Editing a minibinder against ribosome maturation factor RimM

The starting design was a 65-residue minibinder with two helices and a long C-terminal loop, modelled against RimM from a candidate division Zixibacteria bacterium.

Target: MPDSELVIVGQVGRPRGVNGEIFITPDTDFPDRFIDLEEILVSIRGNWEKLVIESARLVSGRPVLLFEGMRTPEDVARLTNCDLAVPKKELVELPLGSHYIFDLIGCEVVEKNTGQLLGVVVDVEQYPANDTYIIDTVDGNRILFPAVRQFVSKIDIEAKQITIDPSGIVENENS

Starting design: SLEELERDYERRRKAIKEKYKNSDDLEAFNREMMQANADYASEKARLKGGSYEPVVGPDGYVRPR

Structure prediction before any mutation:
Amino acid sequence: MPDSELVIVGQVGRPRGVNGEIFITPDTDFPDRFIDLEEILVSIRGNWEKLVIESARLVSGRPVLLFEGMRTPEDVARLTNCDLAVPKKELVELPLGSHYIFDLIGCEVVEKNTGQLLGVVVDVEQYPANDTYIIDTVDGNRILFPAVRQFVSKIDIEAKQITIDPSGIVENENS
Amino acid sequence: SLEELERDYERRRKAIKEKYKNSDDLEAFNREMMQANADYASEKARLKGGSYEPVVGPDGYVRPR
């Protein structure tokens, strides 16, 4: 499966105990996603290999997995720090109105009232008060825009377009 | 790599600004700048497509911090 069809959801951590269990460092807001998972892709020496998950549980909020056929710390130690991925279609279904950052990056940003192209989202950053779109503008500046309903009128991932009310622009940055 | 992409993007944007610094052709400047921005965002999304976390959208629930 091409890398563009996969999403990294975590990394393999350190072995746990003596029976082949291993901690997972999640790269997801949904660590429980590992608990019902029957298989996962692991990047070993640059190749994605499918491993079957025999059991999964949370230990103090941390996912701990047991892979089929791996029964000792030595069996699993070679996996430490390897990336873990799932196909994009197996991502956790998001609540209405939520989006993955990778779907937002590359969306064109247009002004609500005029349809004028303002720029493109190049990143999304998380701050305590709200998430923020990082938008590089057609005139070569960078603006930070709050990702809140008051100022974001429409997000259309299929059209790669986000419509905003420009009164929400917080900061201009020259680059 | 992502680091190389960032350096190339900054170099490209600076080159466009220098090319047009004494020009009043704003349409050409904006067109080239937007193309550079779009190319960068497309490649960045491709590089991040295998490792990214979800975010709460403007209509969604507040993400745990």
């Amino acid at each position: 499966m091409p890398d563009s069809e996969l999403v990294i959801v975590g990394q393999v951590g350190r072995p746990r105990g003596v029976n082949g269990e291993i901690f997972i460092t999640p790269d997801t807001d949904f660590p429980d996603r590992f608990i019902d998972l029957e298989e996962i892709l692991v990047s070993i020496r640059g190749n994605w290999e499918k491993l079957v998950i025999e059991s999964a549980r949370l230990v103090s909020g941390r996912p701990v997995l047991l892979f089929e056929g791996m029964r000792t710390p030595e069996d699993v130690a070679r996996l430490t720090n390897c990336d873990l991925a799932v196909p994009k279609k197996e991502l956790v279904e998001l609540p209405l109105g939520s989006h993955y950052i990778f779907d937002l990056i590359g969306c064109e940003v247009v002004e609500k009232n005029t349809g004028q192209l303002l720029g493109v989202v190049v990143d999304v950053e998380q701050y305590p008060a709200n998430d923020t779109y990082i938008i590089d503008t057609v005139d070569g500046n960078r603006i930070l825009f709050p990702a809140v309903r008051q100022f974001v009128s429409k997000i259309d991932i299929e059209a790669k377009q986000i419509t905003i009310d420009p009164s929400g622009i917080v900061e201009n940055e020259n680059s | 790599s992502l680091e190389e992409l960032e350096r190339d993007y900054e170099r490209r944007r600076k080159a466009i600004k220098e090319k047009y610094k004494n020009s009043d052709d704003l349409e050409a400047f904006n067109r080239e700048m937007m193309q550079a921005n779009a190319d960068y965002a497309s490649e960045k999304a491709r590089l991040k497509g295998g490792s990214y976390e979800p975010v709460v959208g403007p209509d969604g629930y507040v993400r745990p911090r």

From the binder's first helix, Y9 and R13 engaged target D136, and K17 hydrogen-bonded to the backbone of target G140. The second helix laid M33 and M34 against target V138, anchored N37 to the backbone of target D136 and T137, and paired K44 and K48 with target D123. In the loop, binder D59 formed a salt bridge with target R149.

The structures and binding effects described here, however plausible, were computed and not measured. Each variant was made from, and compared with, the best design so far, called the template.

N30→K, in the second helix, increased predicted affinity and was carried forward. Lysine lay against target V138 as asparagine had, while binder Y52 gained contact with target Y100. A positive charge may suit the neighbourhood of target D139, but no salt bridge appeared, so the cause was unclear.

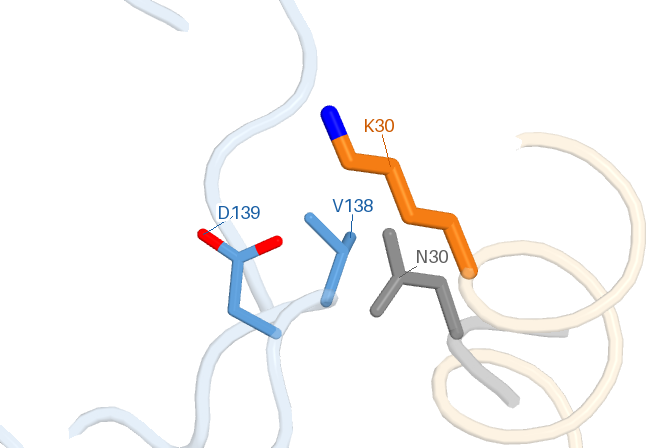
N30→K near target V138 and D139, with the old side chain gray, the new one orange and target residues blue. Here and below, any dashes link polar atoms that lie close in one sampled model; a bond that most other predictions lack is treated as absent in the text.

With P54→R in the loop, predicted affinity rose again, giving a new template. Proline had contacted only target Q126. Arginine added salt bridges to target D27 and D29, contact with T28, and a backbone hydrogen bond with I101. Binder S51 and E53 also formed backbone bonds with the target, although A45 and Y52 lost contacts. The edit probably helped both by meeting an acidic patch and by restoring the backbone NH that proline lacks.

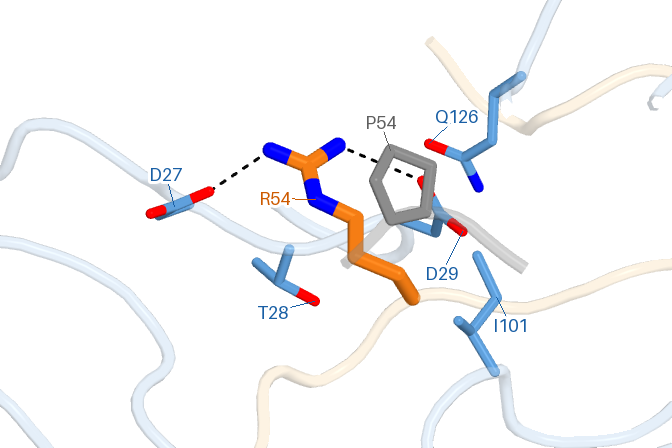
P54→R with target D27, T28, D29, I101 and Q126.

K30→R left predicted affinity about the same, and the template kept lysine. Arginine preserved the contact with target V138 and added a salt bridge to D139. Ion pairs at a protein surface compete with water, which may explain why this one brought no benefit.

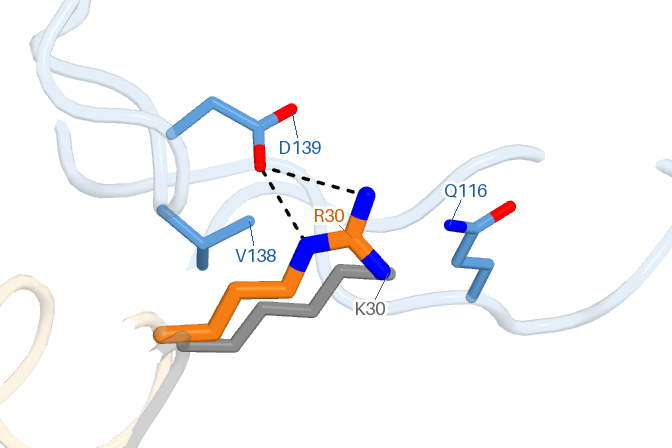
K30→R beside target Q116, V138 and D139.

At the binder's C-terminus, R65→I made no appreciable difference to predicted affinity and was not kept. Arginine had only grazed target D32, and isoleucine found no lasting partner, suggesting that this position contributed little.

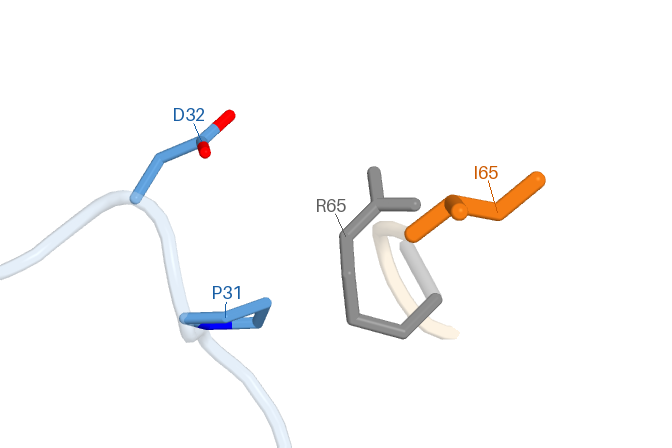
R65→I near target P31 and D32.

K48→R and D59→E together also left predicted affinity level. At the end of the second helix, arginine turned a marginal contact with target D123 into a salt bridge. In the loop, glutamate stayed against target V148 but lost aspartate's hydrogen bond to the R149 backbone. The effects may have cancelled or both been small, and neither edit was retained.

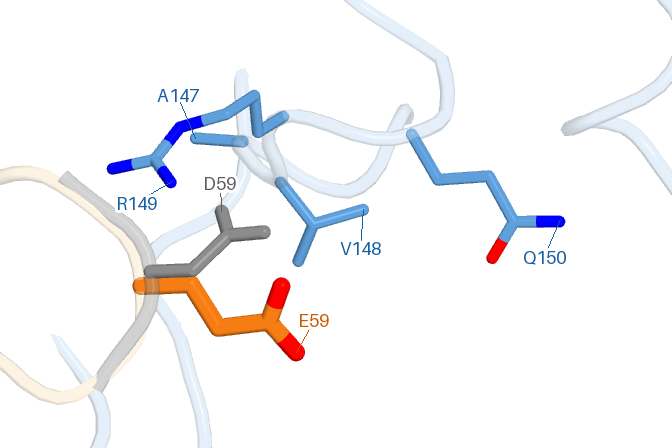
D59→E alongside target A147, V148, R149 and Q150.

Predicted affinity held steady with R54→K, so arginine stayed. Lysine kept the salt bridge to target D27 and the backbone bond with I101, while giving up the bridge to D29 and the contact with T28. Either long, positively charged side chain apparently served this acidic patch.

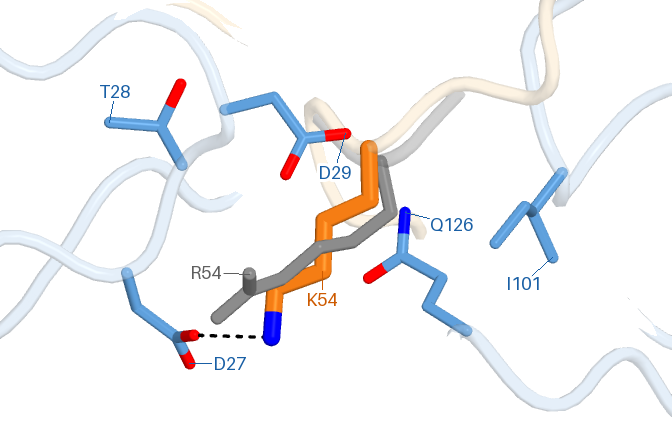
R54→K with target D27, T28, D29, I101 and Q126.

P64→K, near the end of the loop, produced no real change in predicted affinity and was set aside. Proline had rested on target F30, whereas lysine contacted P31 and paired with D32. Exchanging a nonpolar contact for an ion pair seemed an even trade.

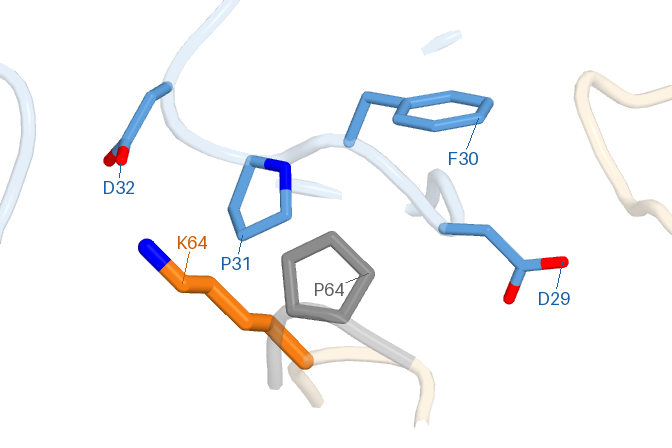
P64→K near target D29, F30, P31 and D32.

Combining K17→S with R54→Q decreased predicted affinity, and both were dropped. Serine, much shorter than lysine, lost the first helix's hydrogen bond from that position to target G140. Glutamine preserved the backbone bond with target I101 but, being neutral, could not form salt bridges with D27 and D29. Either loss could have been responsible.

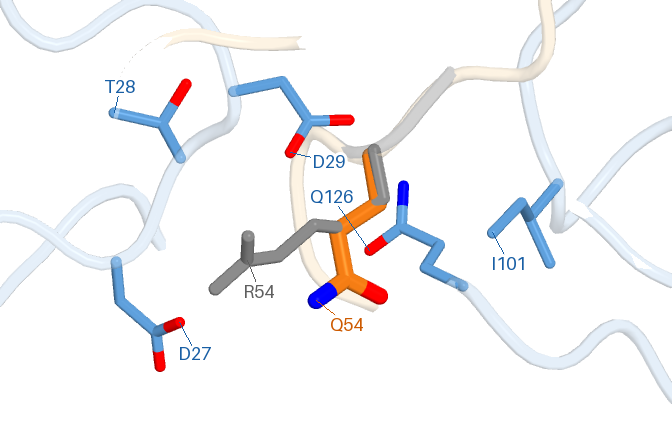
R54→Q with target D27, T28, D29, I101 and Q126.

The loop edit G57→Y had little effect on predicted affinity and was not adopted. Glycine had skimmed target G97, S98 and D131, and the much larger ring made only glancing contacts too, including with F30 and P95. Binder Y61 gained contact with target P95 as binder V55 lost it with target D29. There was seemingly room here, but no snug pocket.

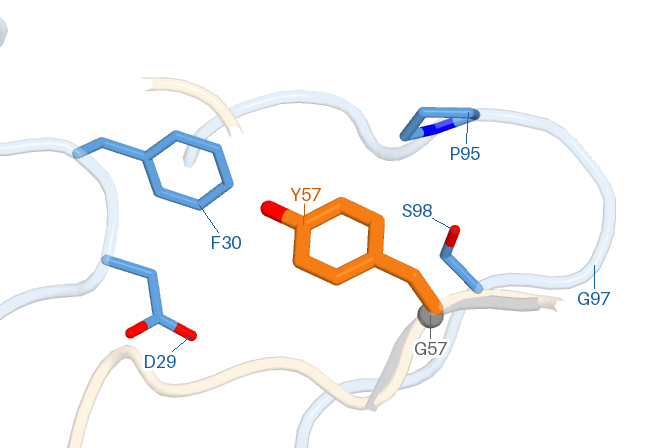
G57→Y near target D29, F30, P95, G97 and S98.

Predicted affinity fell with K17→L and R54→P, leaving the template in place. Leucine had no side-chain donor for target G140. Proline gained a backbone bond to target Q126 but lost the salt bridges and the bond with I101, and binder S51 and E53 lost backbone bonds with target I8 and T28. Reversing the earlier favorable edit at 54 could account for the decrease, so the cost of leucine remained unknown.

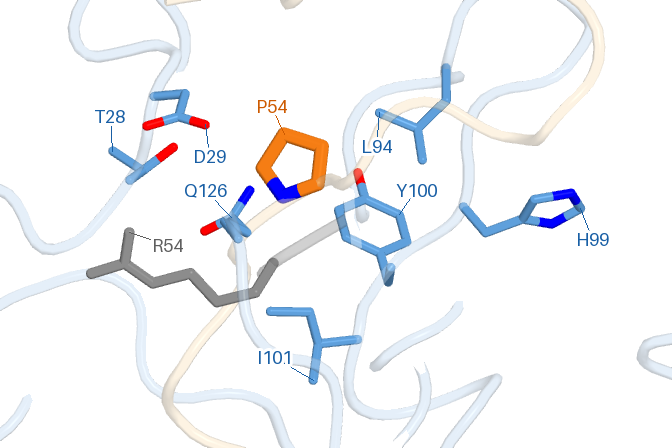
R54→P among target T28, D29, I101 and Q126.

N37→A with V56→I likewise lowered predicted affinity and was discarded. In the second helix, alanine still touched target V120 but could not reproduce asparagine's hydrogen bonds to the backbone of D136 and T137. Binder K17 also lost its bond to target G140. In the loop, isoleucine kept valine's contacts and added target V124 and Y133. The missing hydrogen bonds were the likelier cause, though crowding by isoleucine could not be excluded.

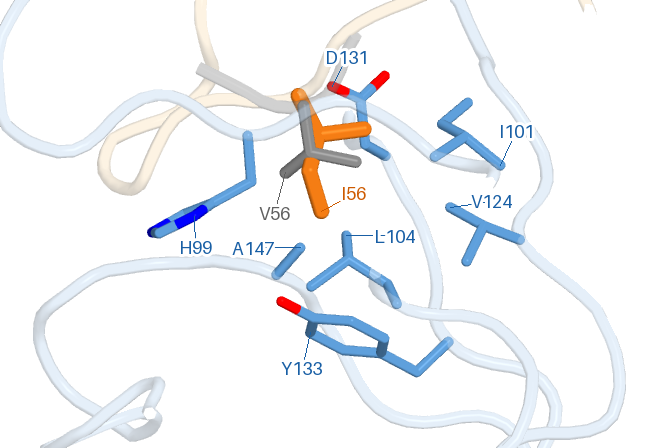
V56→I among target H99, I101, L104, V124, D131 and Y133.

F29→L, in the second helix, left predicted affinity essentially unchanged and was not carried forward. Phenylalanine had leaned on target D139, while leucine merely brushed V138. The ring's contact with an acidic residue appeared dispensable.

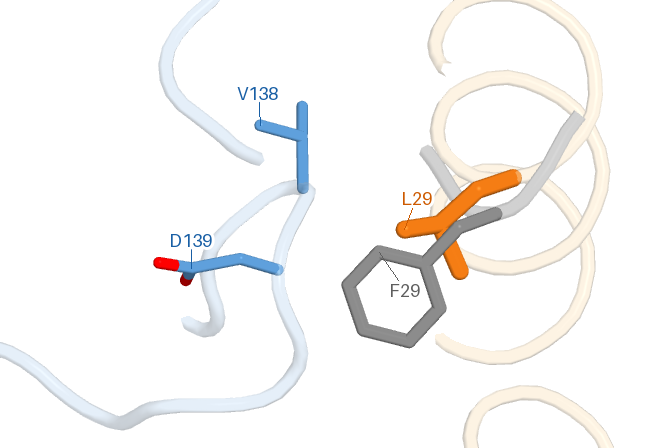
F29→L beside target V138 and D139.

K44→E and G57→A together caused a large decrease in predicted affinity, and neither was kept. The variant could not be placed reliably on the target, so its contacts were unknown. Binder K44 had paired with target D123, which glutamate would be expected to repel. Since position 57 had tolerated tyrosine, charge reversal was the more plausible cause, though it was never tested alone.

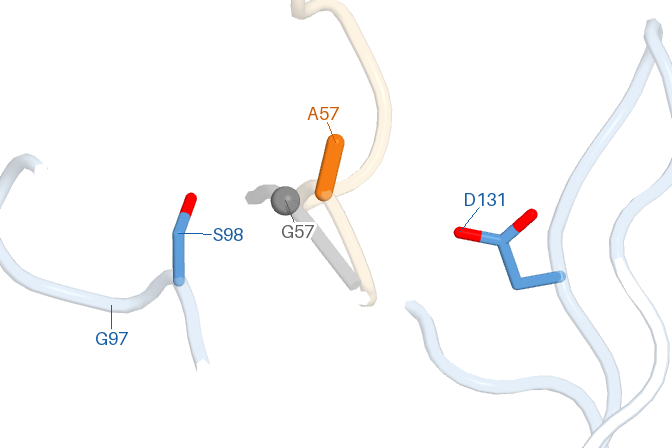
G57→A near target G97, S98 and D131.

Predicted affinity dropped sharply with N37→L and Y52→F, which were also rejected. Leucine remained against target V120 and D136 but lost the hydrogen bonds to the D136 and T137 backbone. Phenylalanine kept tyrosine's contacts with target I8 and D27, and a new backbone bond between binder P58 and target R149 did not rescue the variant. Leucine may have covered polar backbone groups without satisfying them. Both replacements of N37 thus accompanied decreases, although each came with another edit.

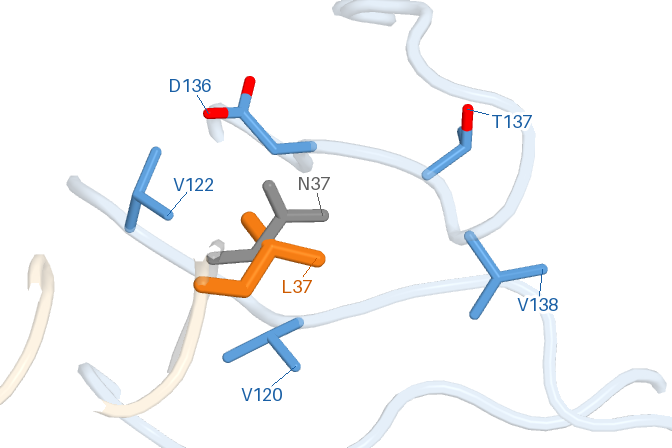
N37→L against target V120, V122, D136, T137 and V138.

With P58→Y in the loop, predicted affinity stayed much as it was, and proline remained. Tyrosine exchanged proline's contact with target S98 for a broader spread across G97, V148, R149, V152 and I155. The contacts did not explain why covering more surface brought no gain.

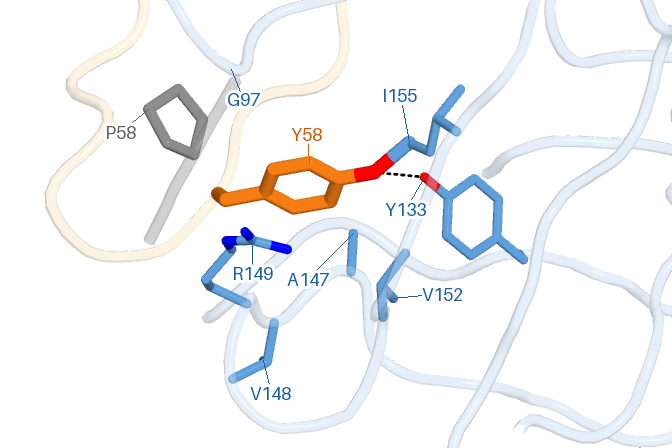
P58→Y near target G97, V148, R149, V152 and I155.

S51→N with Y52→K, early in the loop, increased predicted affinity, and the pair entered the template. Asparagine kept serine's backbone bond with target I8 and contact with F102, adding contact with V7 and hydrogen bonds to the backbone of S4 and L6. Lysine stayed against target I8 and formed a salt bridge with D27, which tyrosine had only touched. Binder M33 gained contact with target D139, while binder E53 lost a backbone bond to target T28. Both edits offered plausible benefits, and their shares could not be separated.

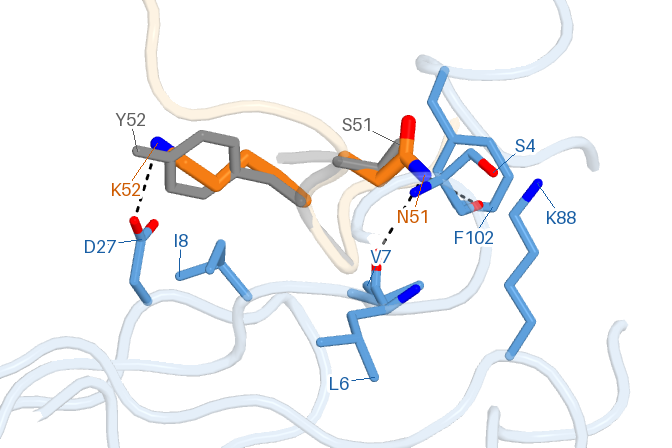
S51→N and Y52→K with target S4, L6, V7, I8, D27 and F102.

The best design overall carried N30→K, S51→N, Y52→K and P54→R. Its predicted affinity was far higher than that of the start, and its interface was modelled with confidence.

Final design: SLEELERDYERRRKAIKEKYKNSDDLEAFKREMMQANADYASEKARLKGGNKERVVGPDGYVRPR

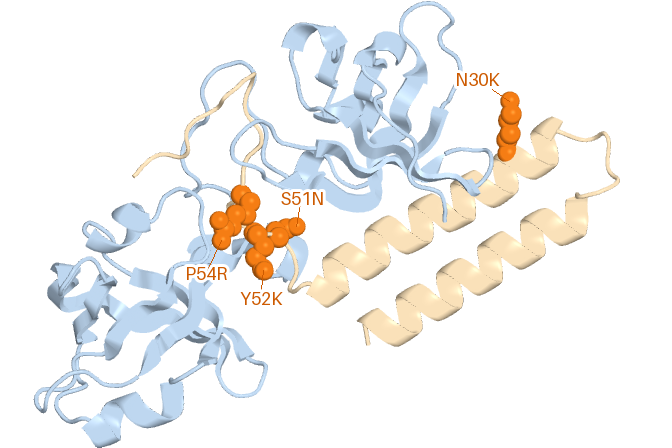
The whole final complex, with the target pale blue, the binder pale orange and side chains that differ from the start as orange spheres.

The predictions favored a binder that met this target's acidic patches with positive charge and its exposed backbone with hydrogen bonds. In the loop, the best-supported choice was arginine or lysine at binder position 54, facing target D27 and D29, while N51 and K52 were favored as a pair. Binder E53, V55 and V56 added backbone bonds, with V56 nestled against target I101 and L104, although none was tested alone.

On the helices, the predictions favored lysine or arginine at binder position 30. Evidence from paired edits supported keeping the amide of N37 for the backbone of target D136 and T137, the positive charge of K44 for target D123 and, less certainly, K17 for target G140. Binder M33 and M34 supplied nonpolar contact around target V138 but were never varied.

The choices to avoid were proline at binder position 54 and, by inference, an acid at 44 or a nonpolar residue at 37. Extra bulk at 57 or 58 and additional salt bridges from 30 or 64 brought no predicted gain.